Scientist: The binder covers a largely helical patch on an NTPase from a Saprospiraceae bacterium, with a strand and loops alongside. These are the sequences.

Target: MAIYVLTGEIGSGKTTALFNEIKGQINIGGFLSPVKNQIRQFYFIRNGLYMPMEQLGEHYNTDLVVGKYIFDSKAFNLAKVQFALDWDSSLDLLVLDEFGPLEFKNQGLLPELNPYLKAAQENTKQNMLIVVRNTLMESFAKLYAVNQIIYKEDVSDFFRKVLG

Starting binder, an 89-residue minibinder: NDDDDDDDDEIFEEIFEEVKEEMDEALEENGFELDDQVKRVLKILRKLLKELMDYNADSDDKEEAYKEMREKMKGEVRQYMQRKVERQQ

Co-folded model of the target and the binder:
């Protein structure tokens, strides 16, 4: 029971590798962050729904800004609550794609998901796979105990191990 | 339109009553009681519904959004119960 980290550079194909492994699996939860129609999305693994992560033209009320990107706080609120439900659903694996600059600023998915990350690192029955960029790995490891770091090439074997 | 805000509150409570009914039926069907874990899940489901309503507040087609929210919420109850039964066996 541990936190596992999938790392690599931006655009290295990590999300695609995850998509290939989650298809047809009923005991995986959490979300991926694919780009669809040039807009980053939450893809909720349990229900297959896409939800734009970035603010679209007529969107309102977001405080989540990173450089030129304006993120939709309502979408992040949904993602956090869906993750809480997934946590209480006794799934084999929860995927969190991605823990990034917002989260290091205690925004986006934090602080609300921090208790789940703390619980997972403390050898609970819940495994988590968290996507963290190469450049942020040192910072992430200061916050949470990491059981294993994997790369895109390891994803298939990892899923076989955790779900097998 | 300002009229929609008042209707949203009524629709929220209506949908959540449907969620509670779905859970109660599923618990009875499977011989489970409304324990602290189930109560915690219901609190999360109420929060999920609130976030879904907020996310869809500006939807061009609120009737379709509400239909989808009902289906999603009932689906979450069924998935939870399926997992609960599986874990007991």
């Amino acid at each position: 029971m541990a936190i596992y980290v999938l790392t690599g550079e931006i655009g290295s194909g990590k999300t695609t590798a995850l998509f290939n492994e989650i298809k047809g699996q009923i005991n995986i939860g959490g979300f991926l962050s694919p780009v669809k129609n040039q807009i980053r999305q939450f893809y909720f693994i349990r229900n297959g729904l896409y939800m734009p992560m970035e603010q679209l033209g007529e969107h309102y009320n977001t405080d989540l800004v990173v450089g030129k990107y304006i993120f939709d706080s309502k979408a992040f609120n949904l993602a956090k609550v869906q993750f809480a439900l997934d946590w209480d659903s006794s799934l084999d694996l929860l995927v969190l794609d991605e823990f990034g600059p917002l989260e290091f600023k205690n925004q986006g998915l934090l602080p609300e998901l921090n208790p789940y990350l703390k619980a997972a690192q403390e050898n609970t029955k819940q495994n988590m796979l968290i996507v963290v960029r190469n450049t942020l790995m040192e910072s992430f490891a200061k916050l949470y105990a990491v059981n294993q770091i994997i790369y895109k090439e390891d994803v298939s074997d990892f899923f076989r191990k955790v779900l097998g | 339109n300002d009229d929609d805000d008042d209707d949203d509150d009524e629709i929220f409570e209506e949908i959540f009553e449907e969620v509670k009914e779905e859970m109660d039926e599923a618990l009875e069907e499977n011989g489970f009681e409304l324990d602290d874990q189930v109560k915690r899940v219901l609190k999360i489901l109420r929060k999920l519904l609130k976030e879904l309503m907020d996310y869809n507040a500006d939807s061009d087609d609120k009737e379709e959004a509400y239909k989808e929210m009902r289906e999603k919420m009932k689906g979450e109850v069924r998935q939870y119960m399926q997992r609960k039964v599986e874990r007991q066996q």

What does that surface offer?

Colleague: A nonpolar stretch around the target's Leu78, Val81 and Leu85, bordered by charged residues such as Arg46, Asp86 and Asp88. The binder faces it with its second and third helices. All the complexes here are computer models, so every outcome is a prediction, not a measurement.

Scientist: Take Arg87 to Leu, in the binder's third helix. The arginine rests on the target's Ser90 and hydrogen-bonds to its backbone.

Colleague: That mutant ranks better and becomes the working design. Leucine only grazes Ser90, and the binder's Gln79 loses a hydrogen bond, so the contacts don't explain the gain.

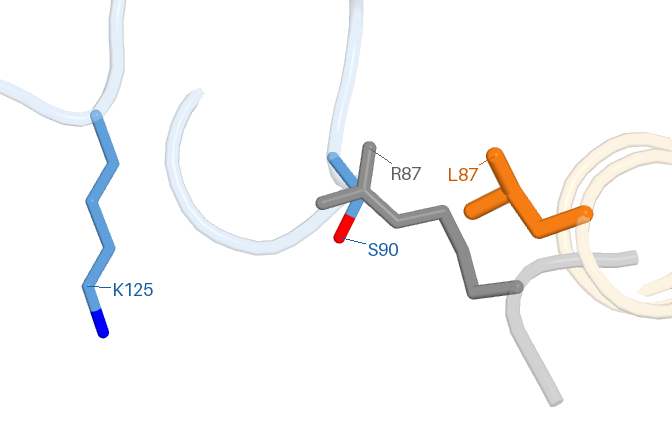
Arg87 to Leu near the target's Ser90 and Lys125, with the old side chain gray, the new one orange and target residues blue. Each close-up shows one of several predicted models, with close polar atoms joined by dashes; a bond that most other predictions lack is treated as absent in the text.

Scientist: What about Tyr55 to Leu, Lys72 to Leu, Glu76 to Asp and Glu86 to Lys together? On the target, Tyr55 covers Met51, Lys74, Ala75 and Leu78. Lys72 touches Leu49 and Gln82, Glu76 meets Asn47, Gln82 and Leu85, and Glu86 skims Ile26 and Asn27.

Colleague: The modelled interaction gets weaker, so none is kept. Leu55 misses the target's Ala75, and positions 72 and 76 both lose their hydrogen bonds to its Gln82. Any of these losses could contribute.

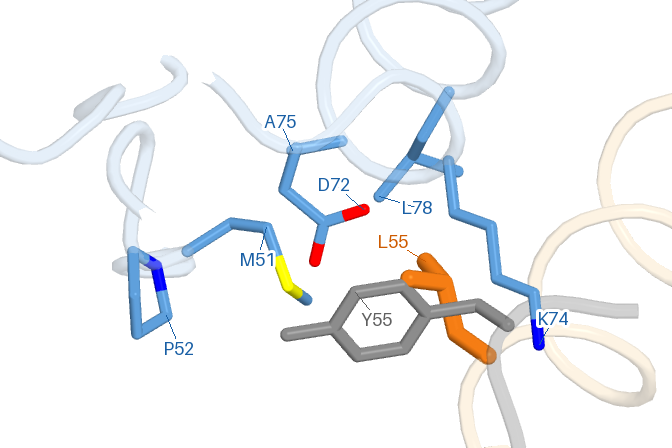
Tyr55 to Leu among the target's Met51, Lys74, Ala75 and Leu78.

Scientist: And Lys72 to Ile alone? That lysine lies against the target's Leu49 and hydrogen-bonds to Gln82.

Colleague: It is predicted to improve binding and joins the working design. Isoleucine gives up the hydrogen bond but stays on Leu49, which plausibly prefers a nonpolar neighbor. The binder's Gln79 also regains its bond to the target's Arg46.

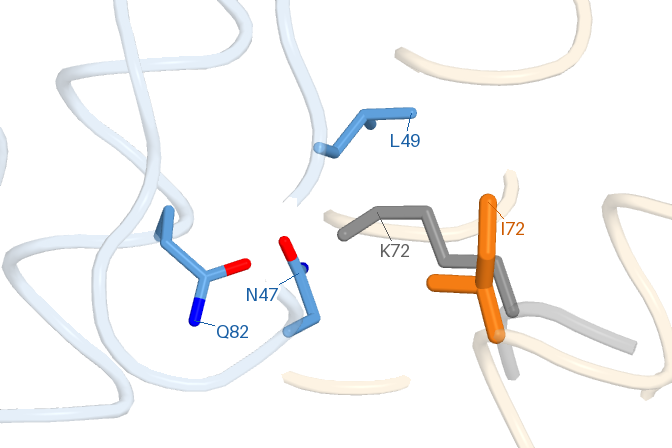
Lys72 to Ile beside the target's Asn47, Leu49 and Gln82.

Scientist: In the second helix, consider Lys47 to Asn, Leu48 to Tyr, Glu51 to Tyr and Tyr55 to Leu. The first three all touch the target's Val81, Glu51 also meets Asn77 and Leu78, and Tyr55 covers Met51, Lys74 and Ala75.

Colleague: Predicted affinity decreases sharply, and the mutant is dropped. Tyr48 hydrogen-bonds to the target's Asn47 and Gln82, but the binder shifts and its third helix loses contacts. Two new rings may be too bulky, though no swap is isolated.

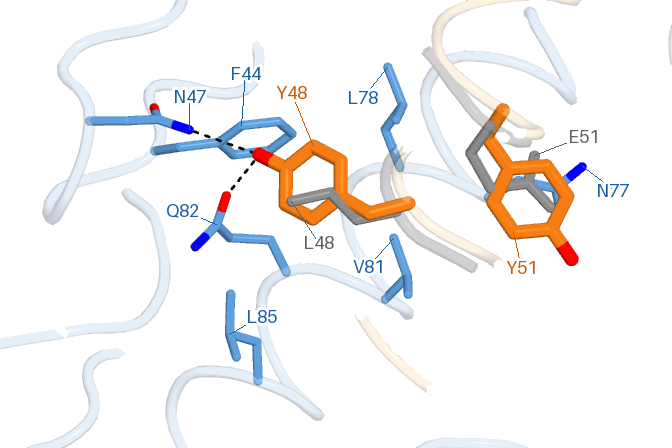
Leu48 to Tyr and Glu51 to Tyr near the target's Leu78, Val81 and Gln82.

Scientist: How does Tyr55 to Asp fare, replacing the ring on the target's Met51, Lys74 and Ala75?

Colleague: It ranks far worse, and the binder has no reliable placement, so tyrosine stays. A short, charged side chain presumably cannot replace the ring's broad packing, even with a lysine nearby.

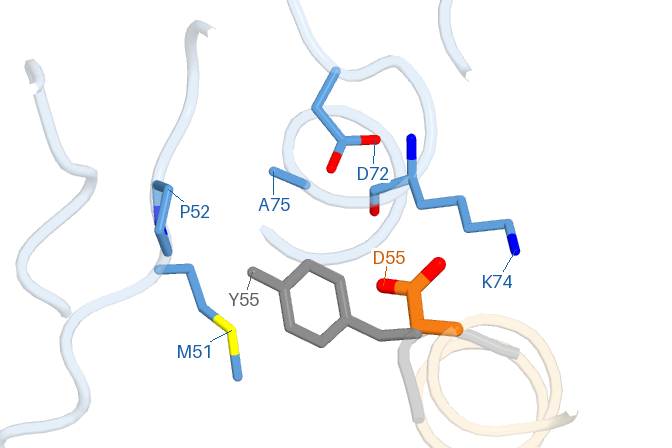
Tyr55 to Asp, laid onto the earlier pose, by the target's Met51, Lys74 and Ala75.

Scientist: Glu76 to Arg reverses a charge in the third helix. The glutamate hydrogen-bonds to the target's Asn47 and Gln82, touches Leu85 and sits near Asp86.

Colleague: The modelled interaction gets stronger, and Arg76 enters the working design. It keeps the Gln82 and Leu85 contacts and forms a salt bridge with Asp86. Turning repulsion into attraction there probably outweighs lying against the target's positively charged Arg46.

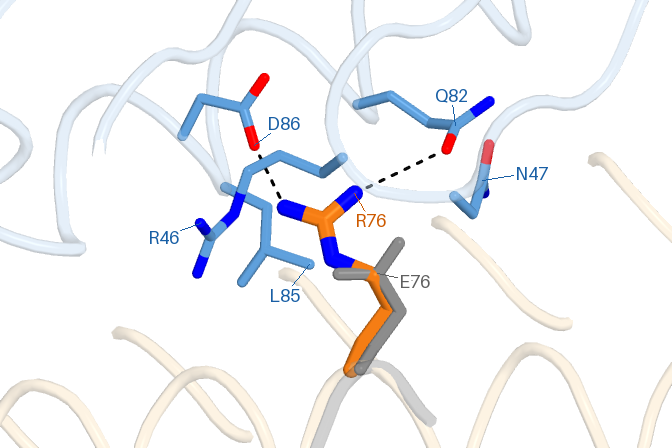
Glu76 to Arg among the target's Arg46, Gln82, Leu85 and Asp86.

Scientist: What does Arg83 to Ala do? This arginine now touches the target's Asn27, hydrogen-bonds to the Ser90 backbone and pairs with Asp92.

Colleague: It is expected to hurt badly, so arginine remains. Alanine just brushes the target's Ser89, and likely lacks the reach and charge to hold these loops.

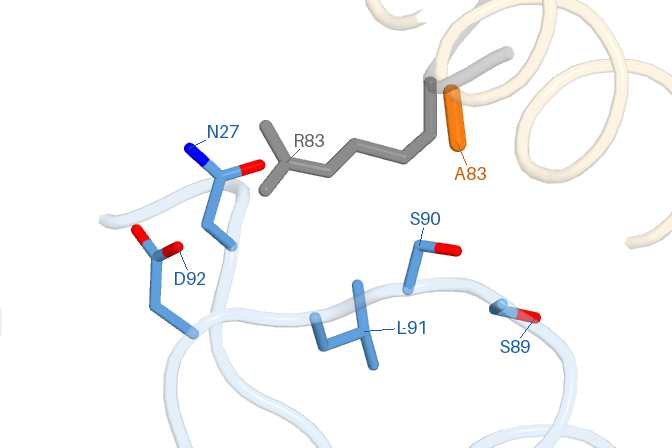
Arg83 to Ala near the target's Asn27, Ser90 and Asp92.

Scientist: Suppose we combine Ile44 to Val, Lys47 to Ile, Arg76 to Lys and Leu87 to Tyr. On the target, Ile44 contacts Ala84, Leu85 and Asp88, Lys47 touches Val81, Arg76 bridges to Asp86, and Leu87 grazes Ser90.

Colleague: That mutant ranks much worse and is set aside. Its position on the target is uncertain, leaving no trustworthy contacts to separate the four swaps.

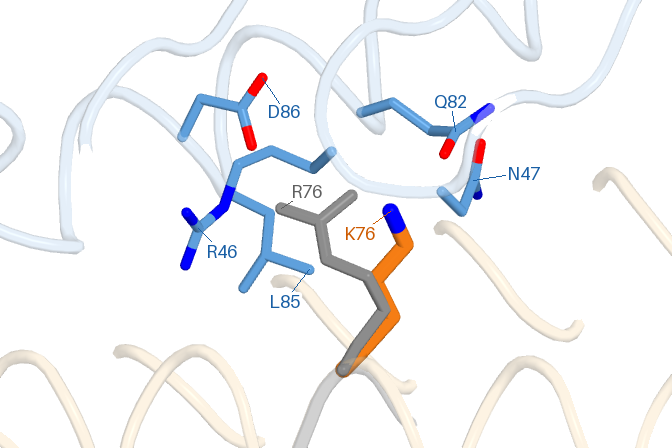
Arg76 to Lys, laid onto the earlier pose, near the target's Arg46, Gln82 and Asp86.

Scientist: Then what about Arg76 to Lys by itself? The arginine touches the target's Arg46, Gln82, Leu85 and Asp86.

Colleague: Predicted affinity decreases steeply, so Arg76 stays. Lysine keeps Gln82 and Leu85 but loses the Asp86 salt bridge and the Arg46 packing. Charge alone seems insufficient: arginine's longer reach and broad, flat tip may let it engage several partners at once.

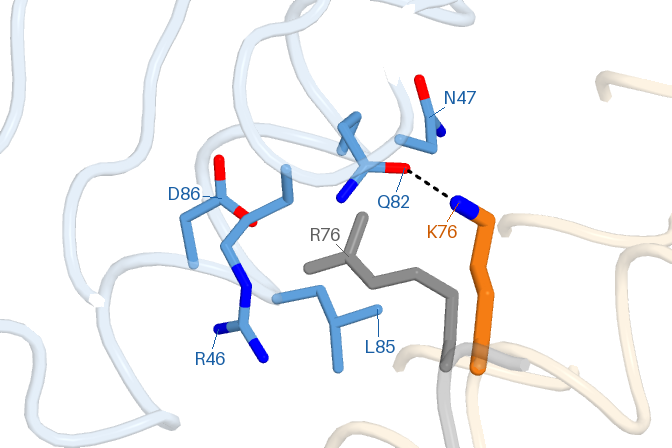
Arg76 to Lys among the target's Arg46, Gln82, Leu85 and Asp86.

Scientist: Take Leu48 to Met, Leu52 to Val, Arg76 to Ala and Arg83 to Gln. The leucines cover the target's Leu78, Val81 and Gln82, while the arginines pair with its Asp86 and Asp92.

Colleague: The set is predicted to impair binding severely and is discarded. No dependable pose emerges. Removing both arginines is a plausible cause, but the leucine swaps could contribute.

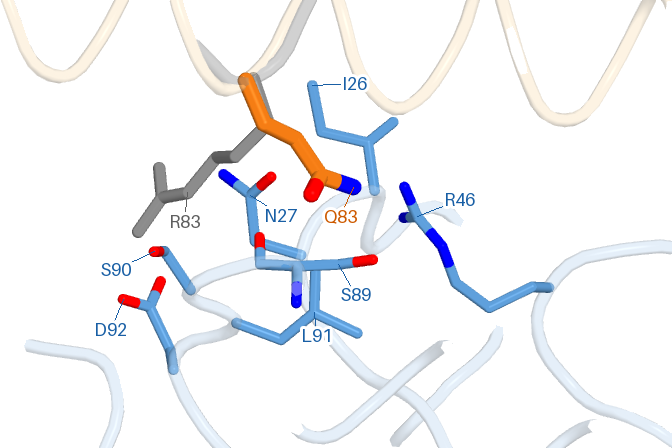
Arg83 to Gln, laid onto the earlier pose, near the target's Asn27, Ser90 and Asp92.

Scientist: And Arg76 to Ile? Besides its polar bonds to the target's Gln82 and Asp86, the arginine lies on Leu85.

Colleague: It ranks far worse, with no convincing placement, and isn't kept. Isoleucine might suit Leu85, but it can make neither polar bond, which probably matters more.

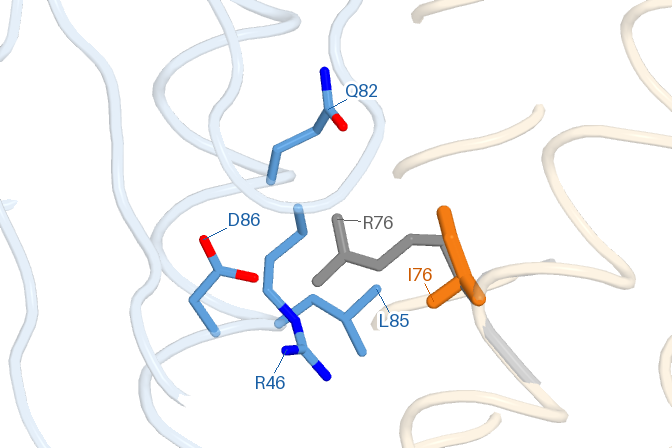
Arg76 to Ile, laid onto the earlier pose, by the target's Gln82, Leu85 and Asp86.

Scientist: How about Arg40 to Lys, Asp54 to Glu, Tyr80 to Thr and Leu87 to His? On the target, Arg40 pairs with Asp88, Asp54 has a backbone hydrogen bond with Lys74, Tyr80 rests on Ser89, and Leu87 skims Ser90.

Colleague: The modelled interaction gets much weaker, so the working design stands. Lys40 keeps the salt bridge, but Glu54 loses the hydrogen bond, Thr80 has no stable contact, and the binder's Ile44 leaves the target's Ala84 and Asp88. Several losses may be adding up.

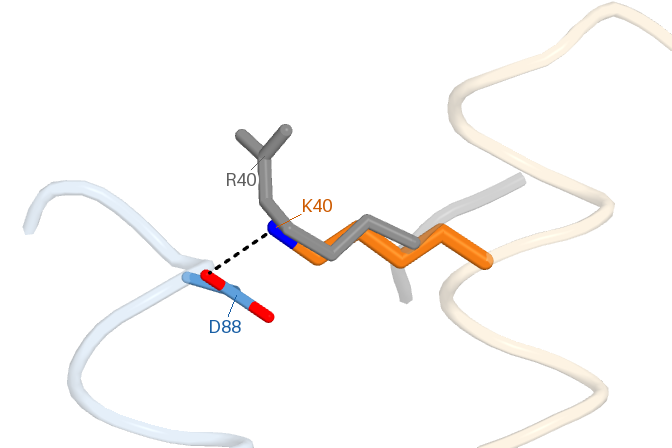
Arg40 to Lys beside the target's Asp88.

Scientist: Consider Ile44 to Trp, Leu52 to Ile, Tyr80 to Asp and Leu87 to Phe. On the target, Ile44 meets Ala84, Leu85 and Asp88, and the others touch Leu78, Ser89 and, faintly, Ser90, respectively.

Colleague: Together they are expected to hurt considerably, and none is retained. Yet Trp44 adds a hydrogen bond to the target's Asp88, and Asp80 forms a salt bridge with its Arg46. These contacts don't account for the drop.

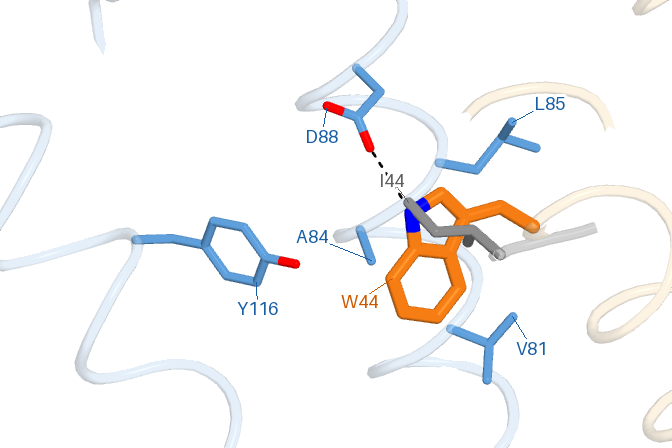
Ile44 to Trp by the target's Ala84, Leu85 and Asp88.

Scientist: What happens with Arg40 to Leu alone, at the second helix's salt bridge to the target's Asp88?

Colleague: Predicted affinity decreases greatly, so the arginine stays. The binder adopts a different pose, with Leu40 on the target's Val81, Gln82 and Leu85. The salt bridge may help keep the helix in register.

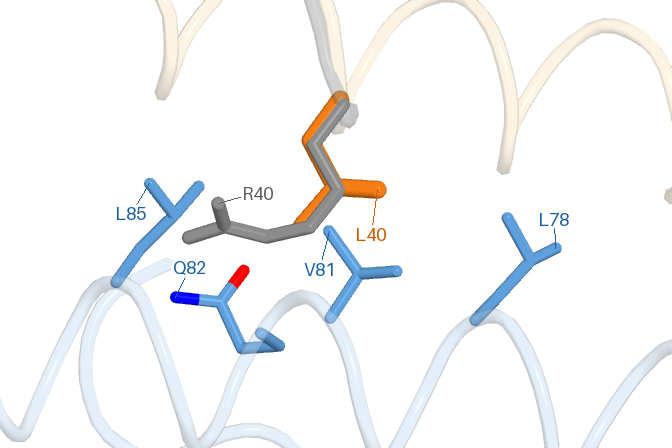
Arg40 to Leu, with the old binder laid onto the new pose, near the target's Val81, Gln82 and Leu85.

Scientist: And Leu48 to Glu, where the leucine sits against the target's Val81 and Gln82?

Colleague: It is predicted to impair binding heavily and is rejected. The model finds no reliable arrangement. Burying a charge against this largely nonpolar surface is probably costly.

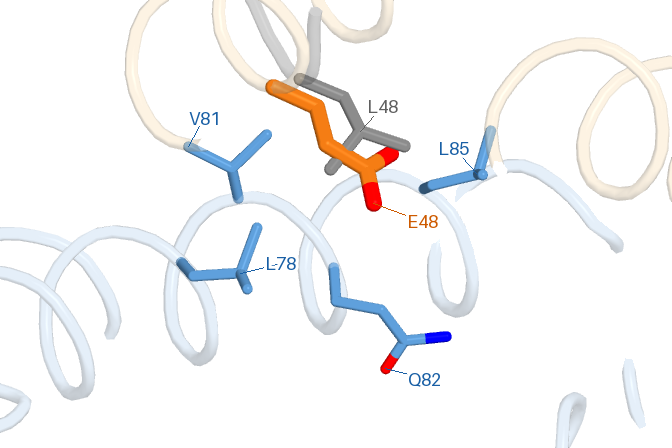
Leu48 to Glu by the target's Leu78, Val81, Gln82 and Leu85.

Scientist: Take Val38 to Thr, Glu51 to Ala, Asn56 to Phe and Tyr80 to Phe. Val38 and Asn56 make no lasting target contact. Glu51 touches the target's Asn77, Leu78 and Val81, and Tyr80 its Ser89.

Colleague: This mutant ranks better, and all four enter the working design. Ala51 keeps only Leu78, Phe80 stays on Ser89, and Thr38 and Phe56 remain off the target. The binder's Gln37 gains a hydrogen bond to the target's Ser90, and its Val41 settles onto Leu85 and Asp88. The helix may sit more snugly, but no single swap can take the credit.

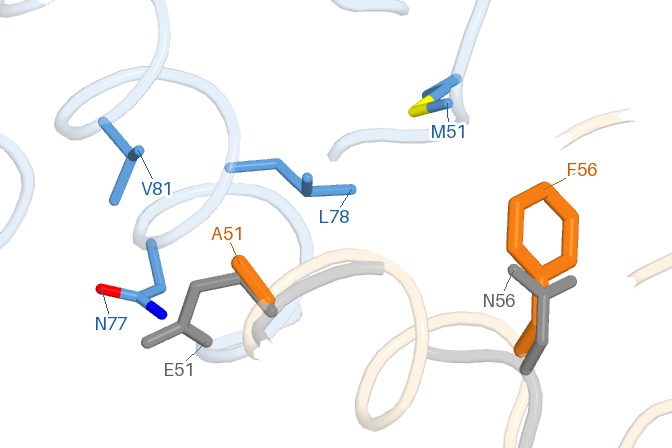
Glu51 to Ala and Asn56 to Phe, with the target's Met51, Asn77, Leu78 and Val81.

Scientist: What about Arg83 to Ser? The arginine engages the target's Asn27, Ser90 and Asp92.

Colleague: The modelled interaction gets far weaker, and Arg83 stays. Serine only brushes the target's Arg46, Ser89 and Leu91. Like alanine, it is uncharged and apparently too short to replace those bonds.

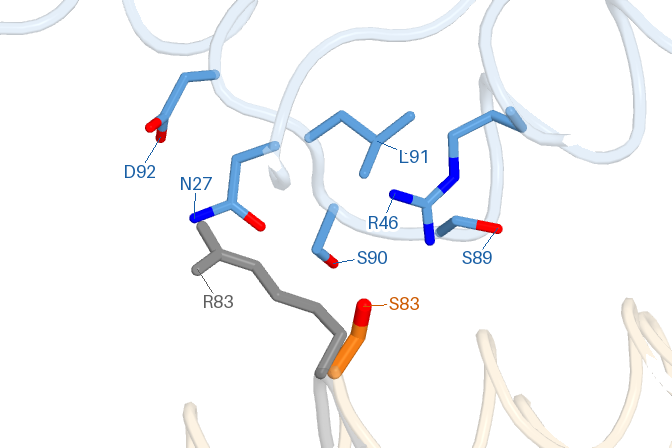
Arg83 to Ser near the target's Asn27, Ser89, Ser90 and Asp92.

Scientist: Which design comes out best overall?

Colleague: The working design, carrying Thr38, Ala51, Phe56, Ile72, Arg76, Phe80 and Leu87. It ranks far better than the start, and its interface is modelled with confidence.

Its sequence: NDDDDDDDDEIFEEIFEEVKEEMDEALEENGFELDDQTKRVLKILRKLLKALMDYFADSDDKEEAYKEMREIMKGRVRQFMQRKVELQQ

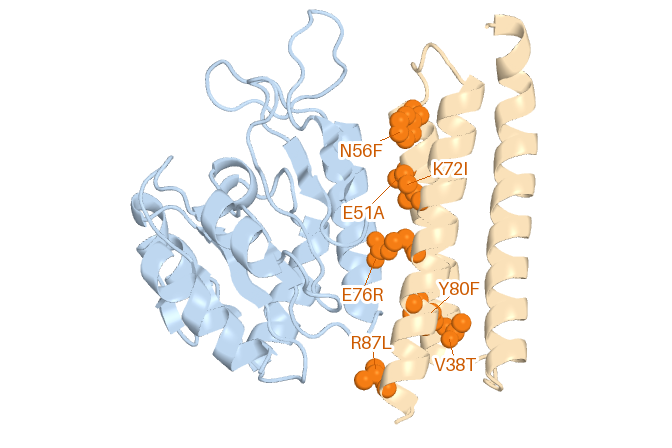
The final complex, with the target pale blue, the binder pale orange and side chains that differ from the start as orange spheres.

Scientist: So what does this target want from a binder?

Colleague: The predictions favor a nonpolar center with arginines around it. The binder's Val41, Ile44, Leu45, Leu48 and Leu52 cover the target's helical face from Leu78 to Leu85. Tyr55 spreads a ring over the target's Met51, Lys74 and Ala75, and Ile72 meets its Leu49. The binder's Arg40, Arg76 and Arg83 pair with the target's Asp88, Asp86 and Asp92, respectively.

They disfavor acidic side chains at binder positions 48 and 55, leucine at 40, short side chains at 83, and even lysine in place of Arg76. Large rings at 44 or 48 also look risky, though they appear only alongside other swaps.